Designing a minibinder for an Actinomycetes phosphopantetheine attachment site

The target is a phosphopantetheine attachment site from Actinomycetes, possibly one domain of a larger protein.

Target sequence: MTATDHADTDTSTATADATATVDLLVAVYRETLGTAGLDRDSDFYEVGGDSLTAFQITGRIQEALGVEVPVSLVFAYPTPADLASVVDSDFVRV

Starting binder: SPELAEALFRLFKEVRKHPRDARLKDLARAVAMPIAKGRSSDEPLRRLKDHVRGNLPGGDVARFEPIFRLLDEALEAIRRAAQ

The predicted pose of the binder on its target:
Amino acid sequence: MTATDHADTDTSTATADATATVDLLVAVYRETLGTAGLDRDSDFYEVGGDSLTAFQITGRIQEALGVEVPVSLVFAYPTPADLASVVDSDFVRV
Amino acid sequence: SPELAEALFRLFKEVRKHPRDARLKDLARAVAMPIAKGRSSDEPLRRLKDHVRGNLPGGDVARFEPIFRLLDEALEAIRRAAQ
């Protein structure tokens, strides 16, 4: 437990785990959707997401975090930041 | 359930066409979260349907109605399997 380490100057209001989740999801979205400029606020639909890529995203989340995130949450929370917040609140792993 | 996933994809795709209706977005999310957790979405879905039917033009309502039918059918099938 490294409780003496503060959150750095990260814009996230959550713990370091929340920051790690956002960074992971940005990487997953980039690999799945192929968009180099994709960041934490990029919208799944705006960057060409569909049902197939949503299943690919949830599959990669399961591989990385051991968390079974239904595709419905990718649809409902279409940015890495929004999805990370829900994953951390309701599906926390690792 | 692939049927439920498709219905939810279509729901949020249609919801996005109404960016000025923040309540519509919030109501759709209120349906999706209980579903993701394996909980009842009956009350949130009723509220979503009431909002659409009461606040959107008839042409938009007509696009939502088959989505609502697919959602109802998929959720009923899941309920039966849990019984």

Nothing here was tested at the bench, so all structures and effects on binding are predictions.

1. The first candidate put Phe12Glu and Met33Ser into the starting binder, the initial baseline, and the modelled interaction got much weaker. Phe12, in helix 1, had rested against target Phe75 and Ala76, whereas glutamate touched only Tyr45. In helix 2, serine traded methionine's contacts with target Tyr77 and Val86 for a hydrogen bond to Tyr77. Binder Arg16 also lost its salt bridge to target Glu46. Giving up two hydrophobic side chains probably cost more than one hydrogen bond repaid.

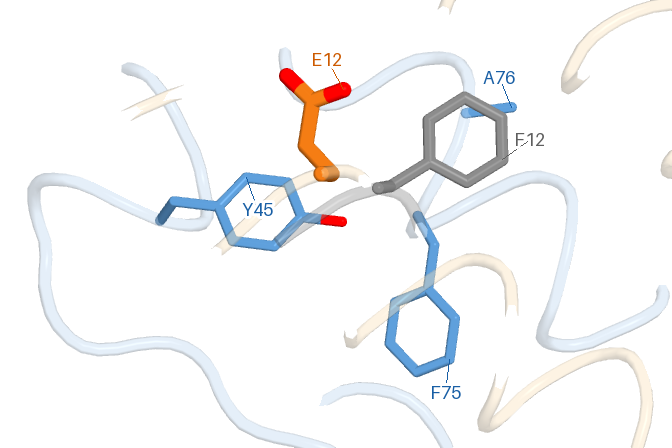
Phe12Glu near target Tyr45, Phe75 and Ala76, with the old side chain gray, the new one orange and target residues blue. Here and below, any dashes link polar atoms that lie close in one sampled model; a bond that most other predictions lack is treated as absent in the text.

2. Phe9Val with Arg29Gln also left the modelled interaction far weaker. Phe9 in helix 1 had spanned target Tyr45, Asp50 and Phe75, but the shorter valine reached only Phe75. Gln29 in helix 2 preserved arginine's contact with target Tyr77 and its hydrogen bond to the Ala76 backbone, though not its salt bridge to Asp82. Either loss could have contributed.

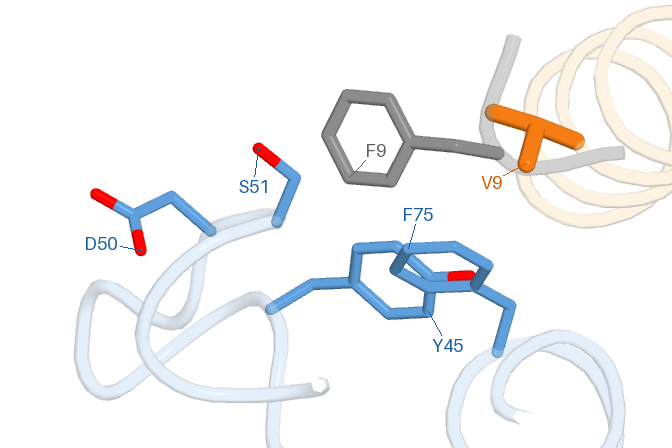
Phe9Val beside target Tyr45, Asp50, Ser51 and Phe75.

3. With Lys13Gly and Arg16Asn, both in helix 1, the modelled interaction got stronger, and this became the baseline. Position 13 only grazed target Tyr45 before and after. Asn16 gave up arginine's salt bridges to target Asp43 and Glu46, while binder Phe12 gained contact with Tyr45. The contacts explain this poorly, although removing the lysine may have let the helix settle against the tyrosine.

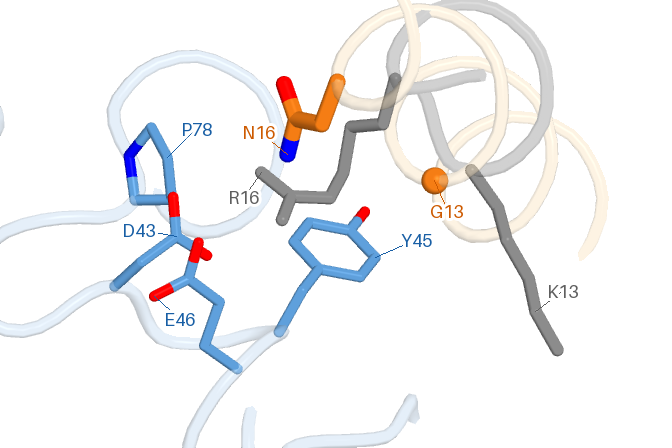
Arg16Asn and Lys13Gly with target Asp43, Tyr45, Glu46 and Pro78.

4. Leu8Tyr and Phe9Met weakened the modelled interaction. Tyr8, in helix 1, met target Ser72 and Phe75 just as leucine had. Met9 kept most of phenylalanine's partners, including a backbone hydrogen bond to target Tyr45, but missed Phe44, and binder Phe12 slipped off Tyr45. A flexible chain may fill this aromatic site less well than a flat ring.

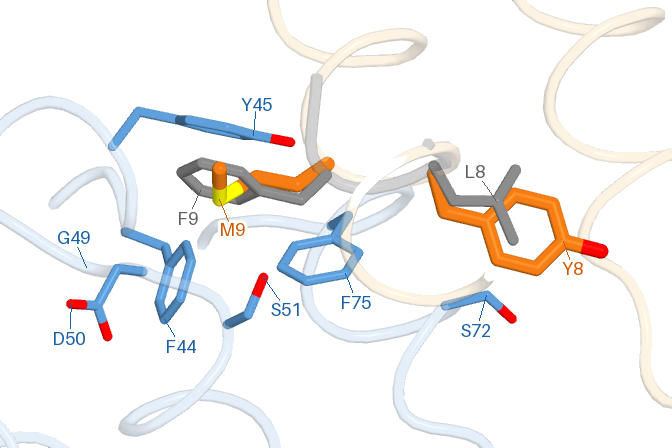
Phe9Met and Leu8Tyr among target Phe44, Tyr45, Asp50, Ser72 and Phe75.

5. The next candidate carried Phe12Val and Ala36Phe, and its modelled interaction was much weaker. It could not be placed reliably on the target, so its contacts are unknown. In the baseline, Phe12 covered target Tyr45, Phe75 and Ala76, and Ala36 in helix 2 sat against Pro70 and Leu73. Valine may have left a gap, or the new ring may have crowded a spot suited to a methyl group.

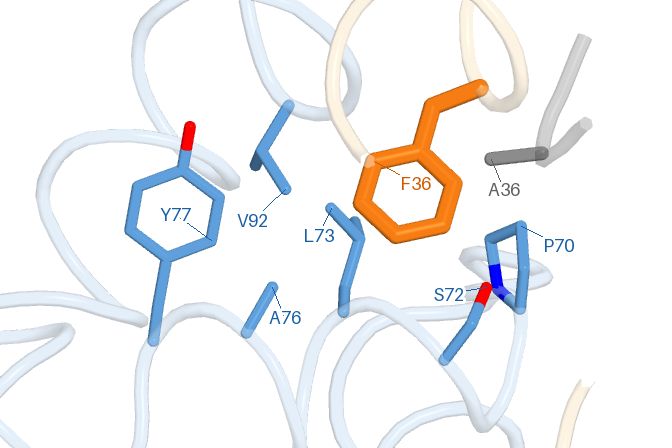
Ala36Phe facing target Pro70, Ser72, Leu73 and Ala76.

6. Ala5Ile, Glu6Leu and Asn16Tyr, all in helix 1, left the modelled interaction about the same, and the baseline stayed. Ile5 added target Val71 and Phe75 to alanine's contact with Phe55. Tyr16 touched target Pro78 and hydrogen-bonded to the Ala76 backbone. However, Leu6 could not make glutamate's hydrogen bond to target Ser51, and binder Leu8 lost Phe75, so gains and losses may have cancelled.

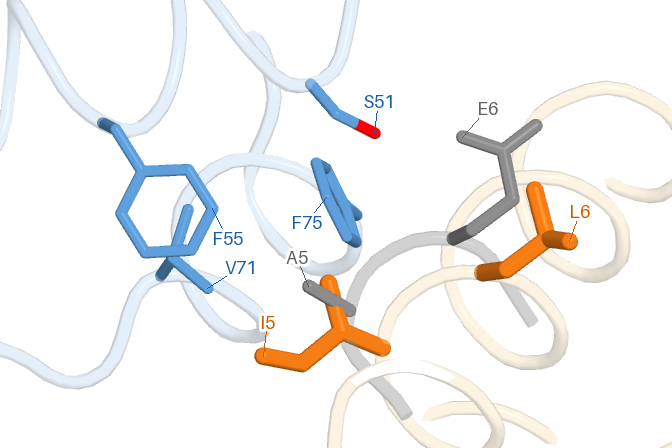
Ala5Ile and Glu6Leu near target Ser51, Phe55, Val71 and Phe75.

7. After Glu6Ala and Leu8Asn, the modelled interaction was weaker. The hydrogen bond from position 6 to target Ser51 disappeared, as did the contact between binder Ala36 and target Leu73. Asn8 still touched target Ser72 and Phe75, but a polar amide is probably a poorer neighbor than leucine for that ring.

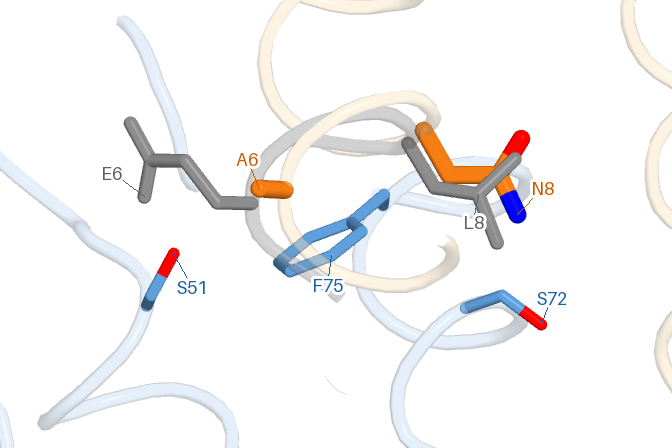
Leu8Asn and Glu6Ala with target Ser51, Ser72 and Phe75.

8. Combining Leu8Asp, Arg29Asp and Ala32Gln made the modelled interaction far weaker, with no dependable binding arrangement. Judging from the baseline, Asp8 would put a charge beside target Phe75, and Asp29 would forfeit the salt bridge to target Asp82. Gln32 would add bulk where alanine, in helix 2, had just skimmed target Ser72 and Ala76. The three effects cannot be separated.

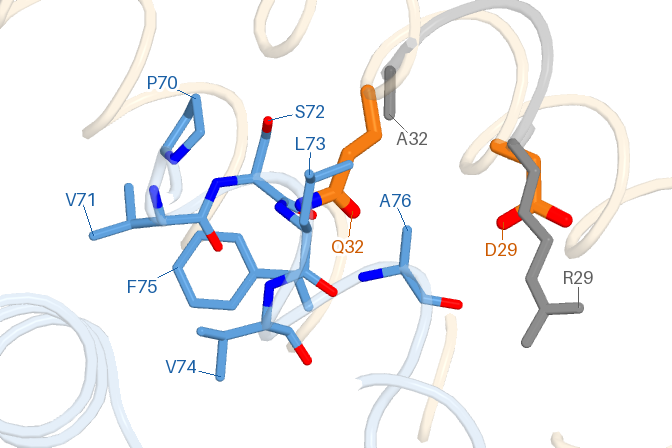
Arg29Asp and Ala32Gln, overlaid on the baseline's pose, near target Ser72, Leu73, Phe75 and Ala76.

9. Gly13Val, Val31Phe and Leu70Glu made no real difference to the modelled interaction and were not kept. Val13 leaned more fully on target Tyr45 than glycine had, and binder Asn16 joined it. In exchange, binder Phe9 lost its backbone hydrogen bond to that tyrosine and Phe12 lost touch with it. Binder positions 31 (helix 2) and 70 (helix 4) made no lasting target contact either way.

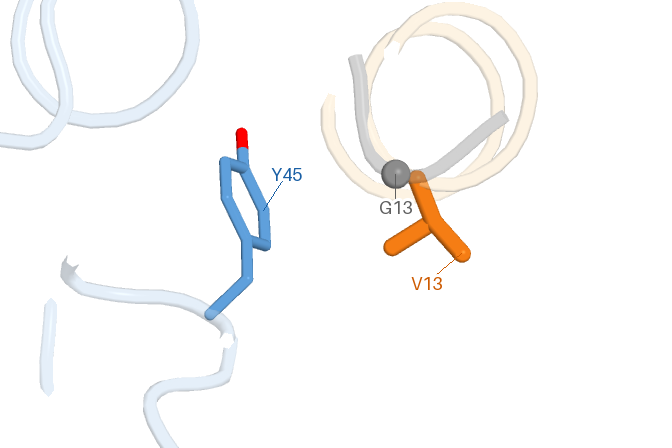
Gly13Val next to target Tyr45.

10. The modelled interaction became much weaker with Phe9His, Ile35Val and Pro44Ala. His9 held on to target Tyr45 and Phe75 but lost Phe44 and Asp50. Nearby, binder Glu6 lost its bond to target Ser51, and Leu8 its contact with Phe75. Binder positions 35 and 44 did not engage the target, so the smaller, more polar ring is the likeliest cause, though effects on the fold remain possible.

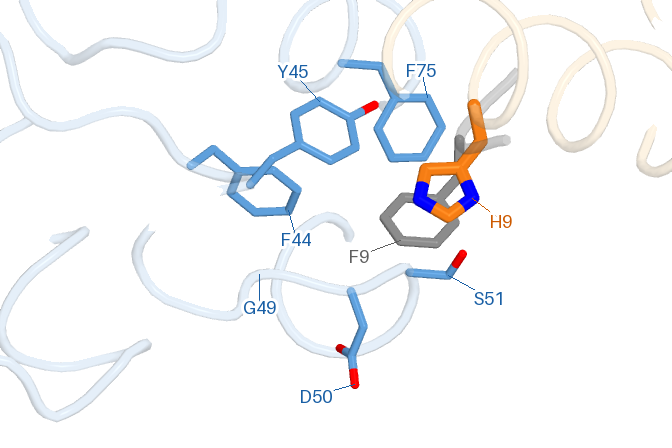
Phe9His among target Phe44, Tyr45, Asp50 and Phe75.

11. Phe9Lys, Met33Trp and Lys37Phe gave a far weaker modelled interaction, and the binder's position became uncertain. Lysine brought a charge to the aromatic site that Phe9 had filled. In helix 2, tryptophan enlarged a residue that had fitted against target Leu73 and Tyr77, and Phe37 could not form lysine's salt bridge to target Asp90. Any of these might have been responsible.

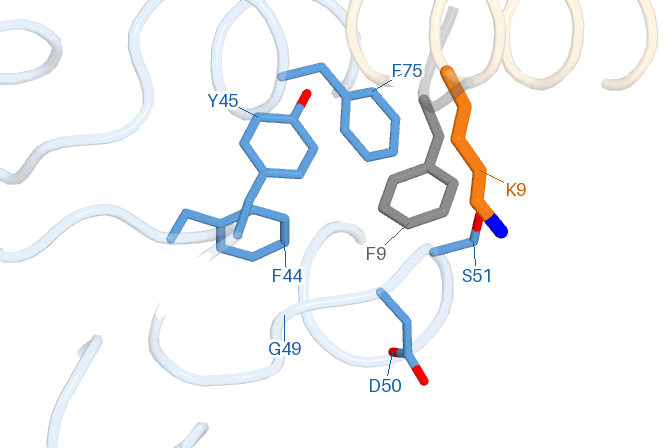
Phe9Lys with target Phe44, Tyr45, Asp50 and Phe75.

12. Asn16Arg, Pro66Val and Ala82Ser strengthened the modelled interaction, and all three were carried forward. Where asparagine had only brushed the target, Arg16 again lay along Tyr45 and formed salt bridges to the acidic pair Asp43 and Glu46. Binder positions 66 and 82, in helix 4, were outside the interface. Arginine is the natural explanation, though it was not tested alone, and this suggests that Gly13 drove the gain in candidate 3.

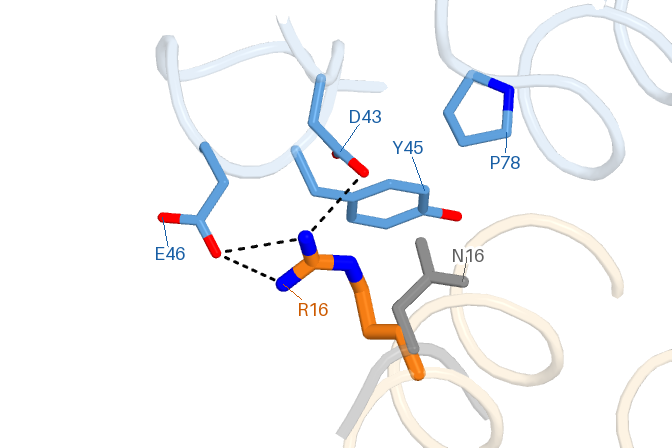
Asn16Arg near target Asp43, Tyr45, Glu46 and Pro78.

13. With Arg29Glu and Leu70Arg, the modelled interaction got stronger, making this the new baseline. Glu29 hydrogen-bonded to target Tyr77, giving up arginine's bonds to Asp82 and the Ala76 backbone. Binder Lys25 took over the Ala76 bond, while binder position 70 stayed clear of the target. Contacts were also lost between binder Phe12, Ala36 and Lys37 and target Tyr45, Leu73 and Phe91, respectively. The gain is hard to read from these contacts, but the Asp82 salt bridge appeared dispensable.

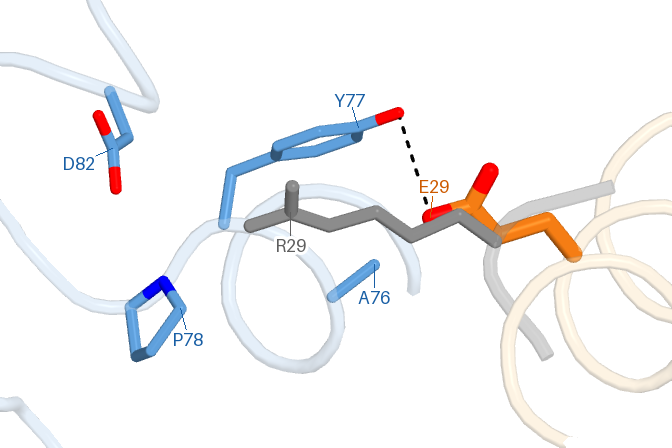
Arg29Glu beside target Ala76, Tyr77, Pro78 and Asp82.

14. Glu6Arg plus Arg16Gln weakened the modelled interaction sharply, leaving no trustworthy placement. Neutral glutamine could not replace the salt bridges from Arg16 to target Asp43 and Glu46, and Arg6 reversed the charge of the residue that had bonded to target Ser51. Since asparagine had been tolerated at position 16, the change at position 6 may well have shared the blame.

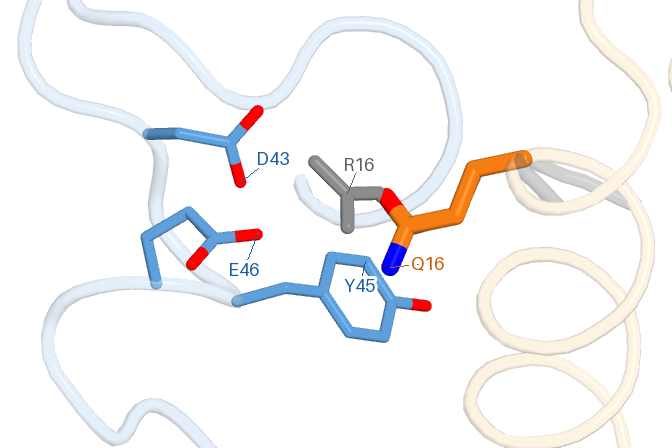
Arg16Gln, overlaid on the baseline's pose, with target Asp43, Tyr45 and Glu46.

15. A candidate with Glu6Ala and Gly13Lys had a much weaker modelled interaction. Ala6 again dropped the bond to target Ser51. Gly13 had by now formed a backbone hydrogen bond to target Tyr45, whereas lysine merely grazed it. Binder Phe9 lost its own bond to Tyr45 and its contact with Gly49, and binder Lys25 let go of target Ala76. Together with candidate 3, this suggests that a long side chain at position 13 hinders a close approach.

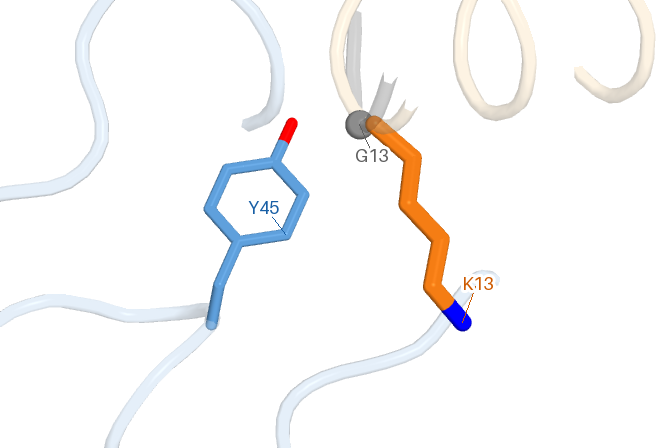
Gly13Lys next to target Tyr45.

16. Glu6Ser, Leu8Val and Phe9Ser left the modelled interaction far weaker, and no reliable complex emerged. Each shortened a helix 1 side chain that had touched the target: Glu6 at Ser51, Leu8 at Phe75, and Phe9 at Phe44, Tyr45, Gly49, Asp50 and Phe75. Too little was probably left to fill the site.

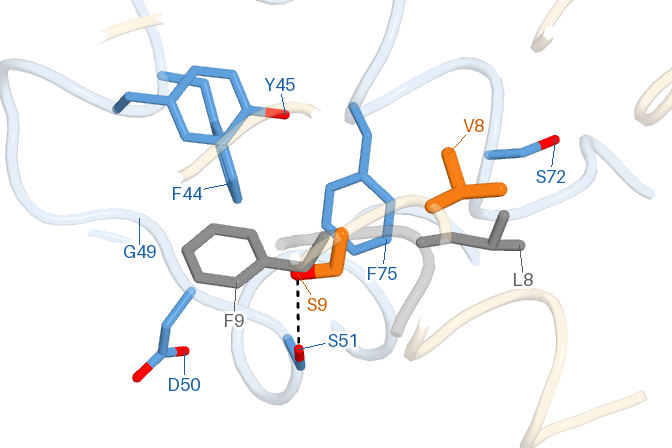
Phe9Ser and Leu8Val among target Phe44, Tyr45, Asp50, Ser72 and Phe75.

The best design was candidate 13, whose modelled interaction was much stronger than the starting binder's and whose interface was predicted with confidence. It differed from the start by Lys13Gly, Arg29Glu, Pro66Val, Leu70Arg and Ala82Ser.

Final binder: SPELAEALFRLFGEVRKHPRDARLKDLAEAVAMPIAKGRSSDEPLRRLKDHVRGNLPGGDVARFEVIFRRLDEALEAIRRASQ

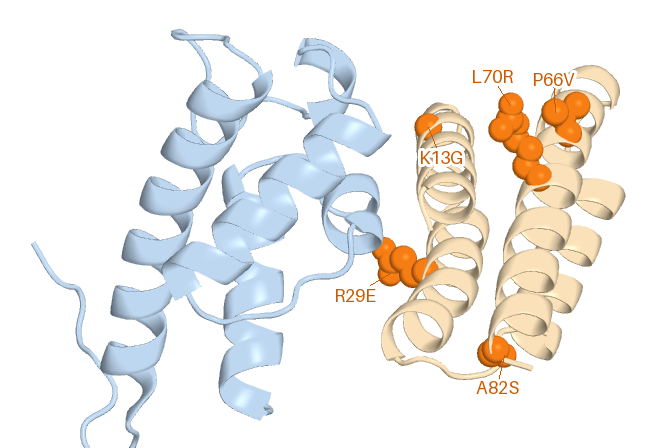
The whole final complex, with the target pale blue, the binder pale orange and side chains that differ from the start as orange spheres.

The predictions favor a binder whose helix 1 covers the aromatic patch of target Phe44, Tyr45 and Phe75, with phenylalanine at binder positions 9 and 12 and leucine at 8. Every candidate that replaced one of these did worse, although always alongside other changes. Position 13 seems best kept small beside target Tyr45, with glycine favored and valine tolerated. Around that core, the predictions favor Arg16 for target Asp43 and Glu46, and Glu6 for target Ser51, though neither was indispensable.

In helix 2, the favored arrangement has Lys25 bonding to the target Ala76 backbone, Glu29 to target Tyr77, and a small Ala36 against target Pro70. The predictions argue against small, polar or charged replacements in the hydrophobic core, against lysine at position 13 and, more tentatively, against added bulk at positions 32, 33 and 36.